A tyrosine, with a phenylalanine right beside it, stands out in a helical stretch of the target, a bacterial recombinase or possibly one domain of it. The binder was a nanobody. Every structure and binding outcome described here was computed, and none was measured.

Target sequence: MCSNRYKVKGEKGFQNKHIDDRVLYQTFINTFNVIIENKDYFMEKWKDGLKNEDVLVRYKSNQFIKIIEKAEAIKKFDVNLFLKLIEKLTVFEGEKIIVSLLDGTEIEVVIE

Starting nanobody: EVQLVESGGGLVQAGGSLRLSCVASGITPSFEYSAWYRQPPGNERDWVATISDRILLQADSVKGRFTVSRDNAKNTLYLQMNSLEPEDTATYYCWDKDWRIWGQGTLVTVSS

Predicted starting complex, target first:
């Protein structure tokens, strides 16, 4: 299920590489928990999104506010939360992962 | 005792760049959740950017211009500031969640 939500980008564009599902699950867990730790920042961002010219951005911003308003940090992968928030993960091998949310927000995950 | 010491501030012309450093002394923090804040003259302290478990978050006003990184071997957190504008003039502070402490700050002045 989650494997169709990521792409691996290499030197010649997207590649046919398999990424360990545990990496994808942990990336989501970490990203979600960072959103919770920085809830005020994201809530403010999505409240501004309610004024966006794009109706889809307004709709998704409203949904995200409702989801995150009562959310707490998670310790295990939650597929329902993932499907409600995440459009895709783009893996830049050896460099970073970009987590794209359904409202168009992109979150950079640095590879150390 | 734990201390955070910011450095690297100074006077720079608009369009210029600076790299700020935040060095930890005493017990080394992981820098797993660390942030930069700034206090413009006569104003309250504003959030600038956070690095949290390899995820980089930035205030919209600095997105694409400021980058946070860390070097745990040197107990150092960095803020790379590019394309500086006069509105970036402020005293910059680092902060770490493990210790919940602030440094003394380092002044950045951006002239037009």
């Amino acid at each position: 299920m989650c494997s169709n939500r990521y792409k691996v980008k290499g030197e010649k564009g997207f590649q046919n590489k398999h990424i360990d599902d545990r990496v994808l699950y942990q990336t989501f867990i970490n990203t979600f928990n960072v959103i919770i730790e920085n809830k005020d920042y994201f809530m403010e961002k999505w409240k501004d999104g309610l004024k966006n010219e794009d109706v889809l951005v307004r709709y998704k911003s409203n949904q995200f506010i409702k989801i995150i308003e009562k959310a707490e940090a998670i310790k295990k992968f939650d597929v329902n939360l993932f499907l409600k928030l995440i459009e895709k993960l783009t893996v830049f091998e050896g460099e970073k992962i970009i987590v794209s949310l359904l409202d168009g927000t992109e979150i950079e995950v640095v590879i150390e | 005792e734990v201390q955070l010491v910011e450095s690297g501030g100074g006077l720079v012309q608009a369009g210029g760049s600076l790299r700020l450093s935040c060095v930890a002394s005493g017990i080394t923090p992981s820098f797993e959740y660390s942030a930069w804040y700034r206090q413009p003259p006569g104003n309250e302290r504003d959030w600038v950017a956070t690095i949290s478990d390899r995820i980089l978050l930035q205030a919209d006003s600095v997105k694409g211009r400021f980058t946070v990184s860390r070097d745990n071997a040197k107990n150092t957190l960095y803020l790379q500031m590019n394309s500086l504008e006069p509105e970036d003039t402020a005293t910059y502070y680092c902060w770490d969640k493990d210790w919940r402490i602030w440094g003394q700050g380092t002044l950045v002045t951006v002239s037009s």

Residues are numbered sequentially along each chain, without an antibody scheme. Each trial was made from, and compared with, the best design so far, called the reference. The first reference was the starting nanobody, which could not be placed reliably on the target.

Trial 1 changed Lys97 to Ala in the binder's CDR3 and was predicted to impair binding. The edit removed a positive charge and most of a long side chain. Neither version docked convincingly, so no particular contact could be blamed.

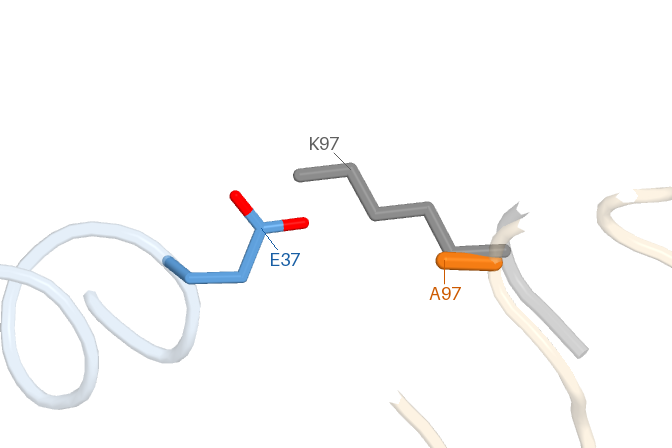
Lys97 to Ala near target Glu37, with the old side chain in gray, the new one in orange and the target's residues in blue. In every panel, a dashed line is a polar contact in that particular model; only those that persist from model to model count as bonds in the text.

Trial 2 paired Tyr33 to Phe in CDR1 with Leu56 to Phe in CDR2, and predicted binding suffered. One edit removed a hydroxyl and the other replaced a branched side chain with a ring. The placement stayed uncertain, and their effects could not be separated.

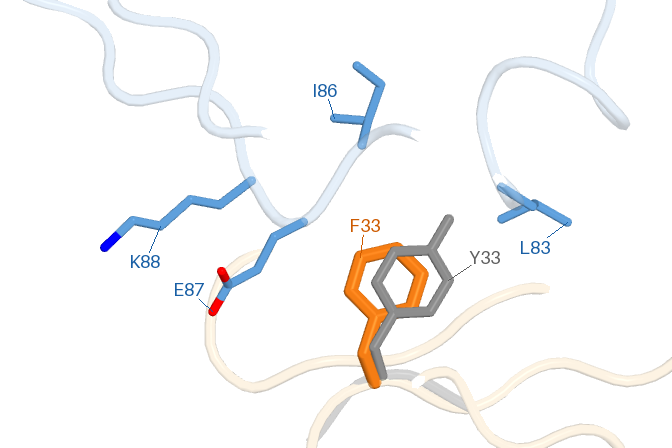
Tyr33 to Phe, with the old binder laid onto the new pose, near target Leu83, Ile86, Glu87 and Lys88.

In trial 3, Leu57 to Asn in CDR2 impaired the modelled binding. A polar amide replaced a hydrophobic side chain of similar size, but there was no dependable interface to explain the loss.

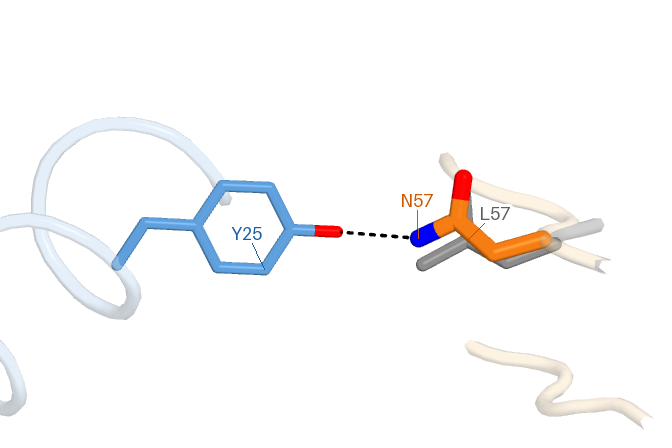
Leu57 to Asn beside target Tyr25, with the old binder laid onto the new pose.

Leu56 to Tyr, in trial 4, was predicted to weaken binding. Both designs with a ring at this CDR2 position had now fared poorly, although neither settled on the target well enough to show why.

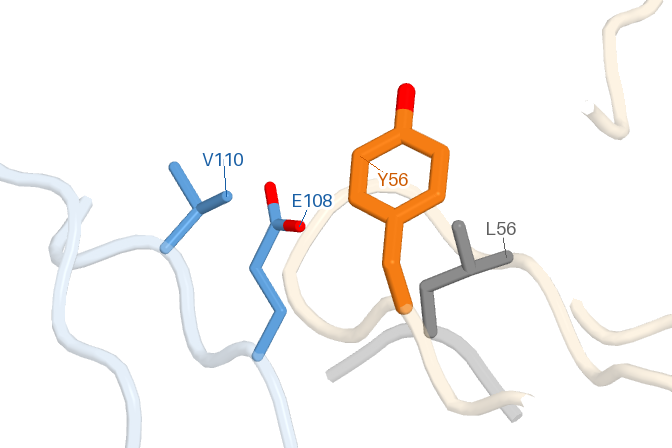
Leu56 to Tyr with target Glu108 and Val110.

Trial 5 took Thr50 to Trp in CDR2, and computed binding declined. An indole needs much more room than a threonine, but with the docking unresolved, crowding was only a guess.

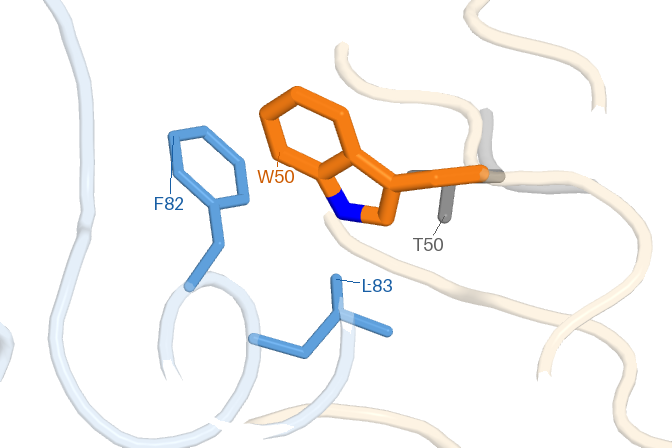
Thr50 to Trp near target Phe82 and Leu83, with the old binder superimposed on the new pose.

Arg54 to Gln, the CDR2 edit of trial 6, left predicted binding about the same. Removing the charge while keeping a long polar side chain did not anchor the nanobody, and the edit was not kept.

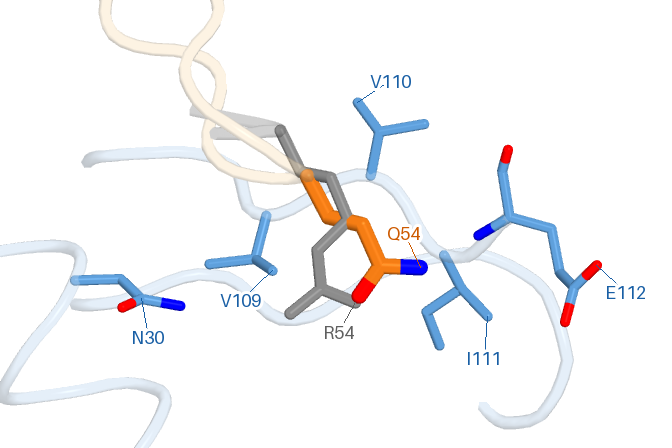
Arg54 to Gln with target Asn30 and the stretch from Val109 to Glu112.

Trial 7 changed Lys97 to Glu and was predicted to impair binding. Removing and reversing this charge had both been unfavorable, which suggested that the lysine was useful, though no partner could be assigned to it in these models.

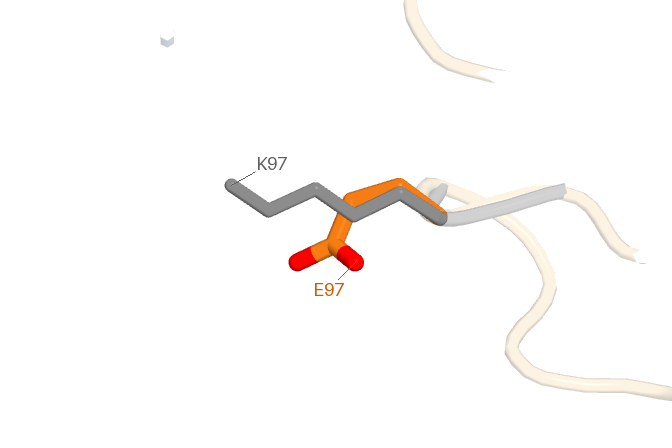
Lys97 to Glu, with the old binder laid onto the new pose and no target residue close enough to draw.

Trial 8 combined Tyr33 to Phe with Leu57 to Asn, and the prediction was for poorer binding. Again no trustworthy complex emerged. Asn57 had been unfavorable alone and might account for the result, while the effect of Phe33 remained unknown.

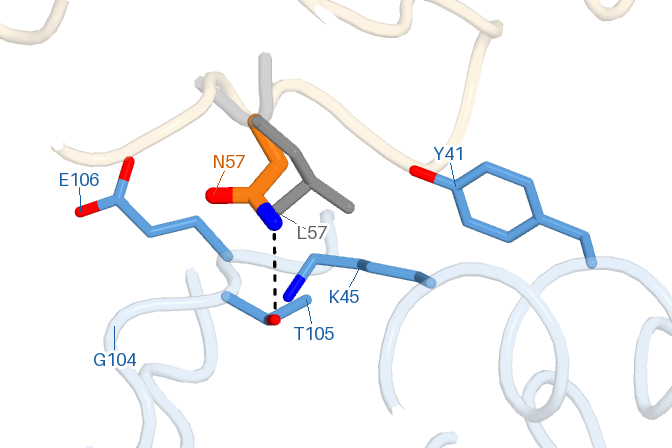
Leu57 to Asn, with the old binder laid onto the new pose, near target Tyr41, Lys45 and Gly104 to Glu106.

In trial 9, Asp53 to Gly in CDR2 made no appreciable difference to predicted binding. Glycine removes a negative charge and frees the backbone, but the nanobody still lacked a defined position. The starting design remained the reference.

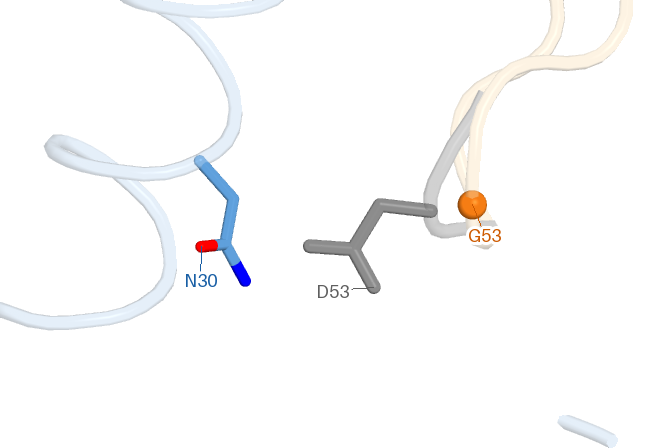
Asp53 to Gly beside target Asn30.

Trial 10 changed Ile55 to Val in CDR2 and was predicted to improve binding greatly. The nanobody now took up a well-defined position, with Val55 against Thr27 and Asn30 on a target helix and Val109 on a target strand. Valine keeps the branched, hydrophobic character of isoleucine with one carbon fewer, so it may have fitted between helix and strand where isoleucine was slightly too long. With no reliable earlier complex to compare, that remained an inference. This design became the reference.

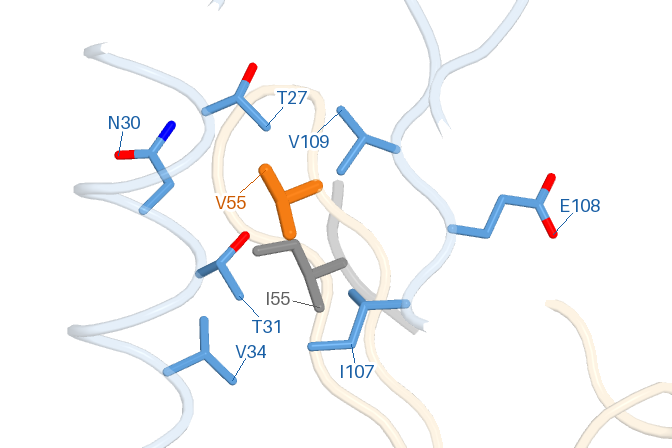
Ile55 to Val among target Thr27, Asn30, Thr31, Val34 and Ile107 to Val109.

Leu57 to Ala, in trial 11, improved the computed binding. The leucine had lain against target Thr31, Val34 and Ile107, whereas alanine reached only Ile107. Elsewhere, binder Tyr33 gained a hydrogen bond to target Asn38, binder Leu56 met target Glu108, and binder Lys97 met target Glu37, although Val55 drew away from target Thr27. A smaller side chain probably let the surrounding surface seat better. Asparagine, nearly as large as leucine and polar, would not have offered the same relief in this largely nonpolar spot. Ala57 joined Val55 in the reference.

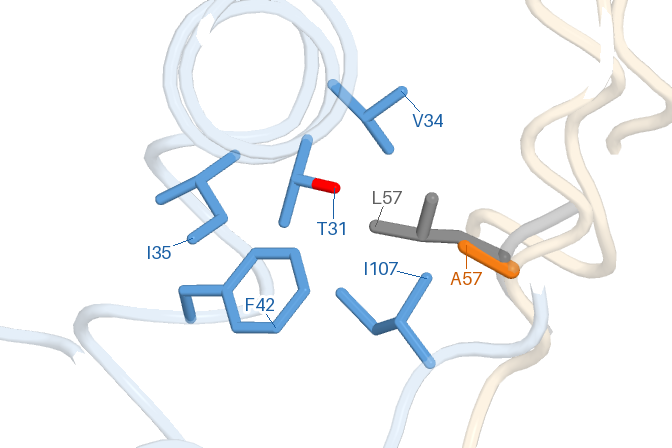
Leu57 to Ala with target Thr31, Val34, Ile35, Phe42 and Ile107.

Trial 12 changed Thr50 to Ile, and predicted binding fell sharply. The threonine had rested on target Val34, and with isoleucine the nanobody could no longer be placed with any certainty. A more hydrophobic residue might seem a natural partner for valine, but both isoleucine and tryptophan had now been unfavorable here. The position may have had little spare room, or needed the hydroxyl. Thr50 stayed.

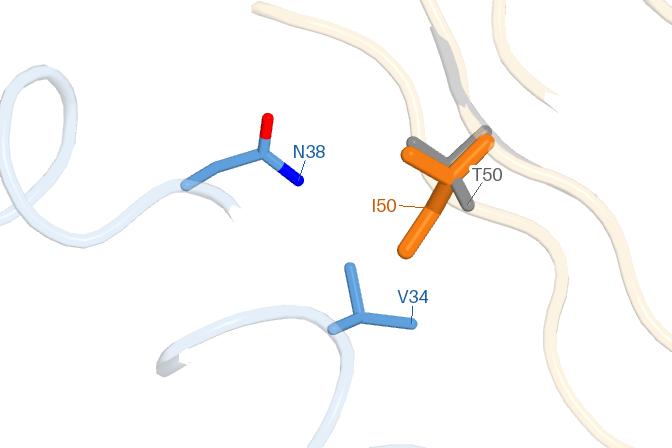
Thr50 to Ile near target Val34 and Asn38, with the variant laid onto the earlier design's pose.

Trial 13 made two CDR2 edits, Asp53 to Gly and Gln58 to Tyr, which together were predicted to improve binding. Gly53 only grazed target Asn30, as the aspartate had. Tyr58 brushed target Glu108, where the glutamine had made no consistent contact. Binder Ser52 gained a backbone hydrogen bond to target Asn30, while binder Tyr33 lost its bond to target Asn38 and Val55 lost touch with target Val109.

Glycine may have let the loop turn so that its neighbor could make the new bond. However, it had been neutral alone in the starting design, and Tyr58 was not tested alone, so the credit belonged to the pair. Both were carried forward.

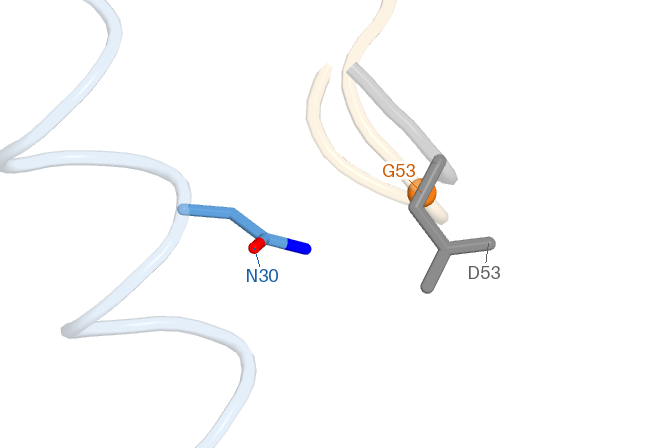
Asp53 to Gly next to target Asn30.

In trial 14, Ser52 to Trp in CDR2 impaired the modelled binding. Serine had touched target Asn30 and made the backbone hydrogen bond to it. Tryptophan spread across target Asn30, Val34 and Glu37, but that bond disappeared. Binder Tyr33 also lost its contacts with Val34 and Glu37, and binder Lys97 no longer leaned on Glu37. The indole seemed to take over helix surface that other binder residues already covered, and a new hydrogen bond from binder Thr50 to target Asn38 did not make up for it. The reference was unchanged.

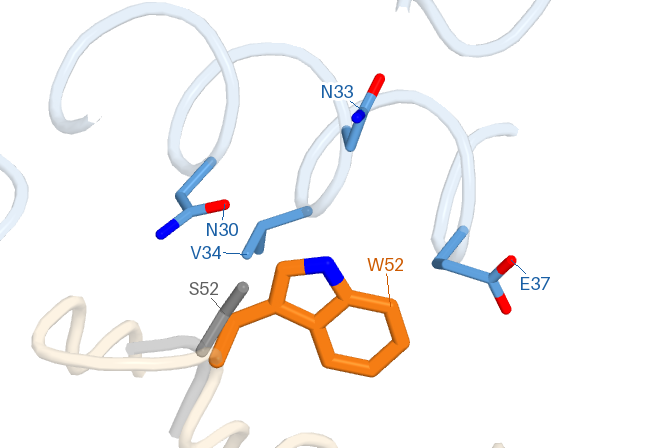
Ser52 to Trp with target Asn30, Asn33, Val34 and Glu37.

Val55 to Tyr, in trial 15, was predicted to impair binding severely. In the reference, the valine now sat among target Thr27, Asn30 and Ile107. Tyrosine kept Thr27 and Asn30, left Ile107, and reached target Gln26, Val109 and Ile111. The backbone pairing between the proteins slipped: binder Arg54 bonded to target Glu112 instead of Val110, and binder Leu56 took Val110 as a partner. Along the helix, binder Tyr37 gained packing against target Asn38, but Tyr33 left target Val34 and Ser52 lost its bond to target Asn30. The ring was probably too large for the space valine occupied and pushed CDR2 along the strand. Val55 was retained.

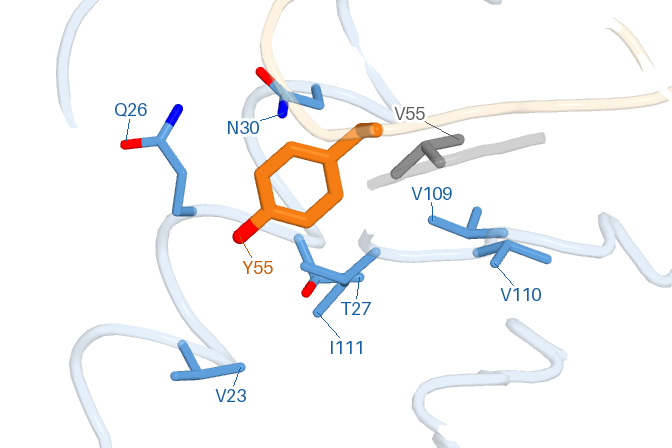
Val55 to Tyr among target Val23, Gln26, Thr27, Asn30 and Val109 to Ile111.

Trial 16 combined Ser52 to Tyr with Tyr58 to Trp, and binding was predicted to worsen. Tyr52 kept the packing and backbone hydrogen bond at target Asn30 and added contact with Val34. Trp58 lay more fully against target Glu108, and binder Lys63 exchanged a hydrogen bond to the backbone of target Glu106 for a salt bridge with that residue. These contacts did not explain the loss. Bulk at position 52 was a suspect, given the tryptophan result, but either edit could have been responsible, and neither was kept.

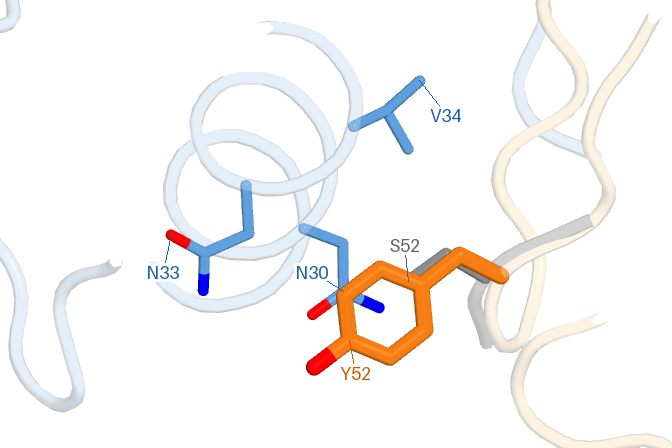
Ser52 to Tyr with target Asn30, Asn33 and Val34.

The best design overall came from trial 13 and was predicted to bind far better than the start. It carried Ile55 to Val, Leu57 to Ala, Asp53 to Gly and Gln58 to Tyr, all in CDR2.

Final nanobody: EVQLVESGGGLVQAGGSLRLSCVASGITPSFEYSAWYRQPPGNERDWVATISGRVLAYADSVKGRFTVSRDNAKNTLYLQMNSLEPEDTATYYCWDKDWRIWGQGTLVTVSS

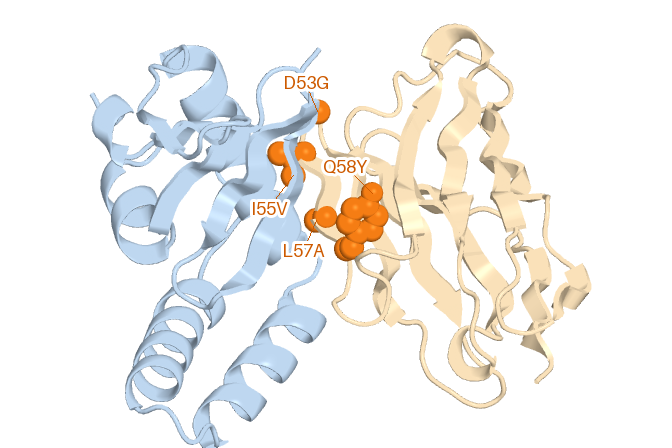
The whole final complex, with the target in pale blue, the binder in pale orange and the side chains that differ from the start as orange spheres.

The predictions favored a binder that paired its CDR2 backbone with the target's strand while covering the neighboring helical surface. Binder Arg54 and Leu56 made backbone hydrogen bonds with target Val110 and Glu108, respectively. Binder Tyr33, Trp95 and Lys97 gathered around target Glu37, with the lysine supplying a complementary charge. The framework contributed too: Trp47 lay across target Val34, Asn38, Tyr41 and Phe42, Tyr37 hydrogen-bonded to target Asn38, and Lys63 reached the backbone of target Glu106. Target Tyr41 also met binder Ala59 and shared a backbone hydrogen bond with binder Asp60, which formed a salt bridge with target Lys45.

Within CDR2, the models preferred compact side chains: valine at 55, alanine at 57, threonine at 50 and serine at 52, with Gly53 and Tyr58 supported only as a pair. They argued against enlarging positions 50, 52 or 55 and, less firmly because the early complexes were uncertain, against a ring at 56, asparagine at 57 or the loss of Lys97. On this target, the predictions favored side chains small enough to preserve the backbone pairing and their neighbors' contacts, even where a larger one touched more of the surface.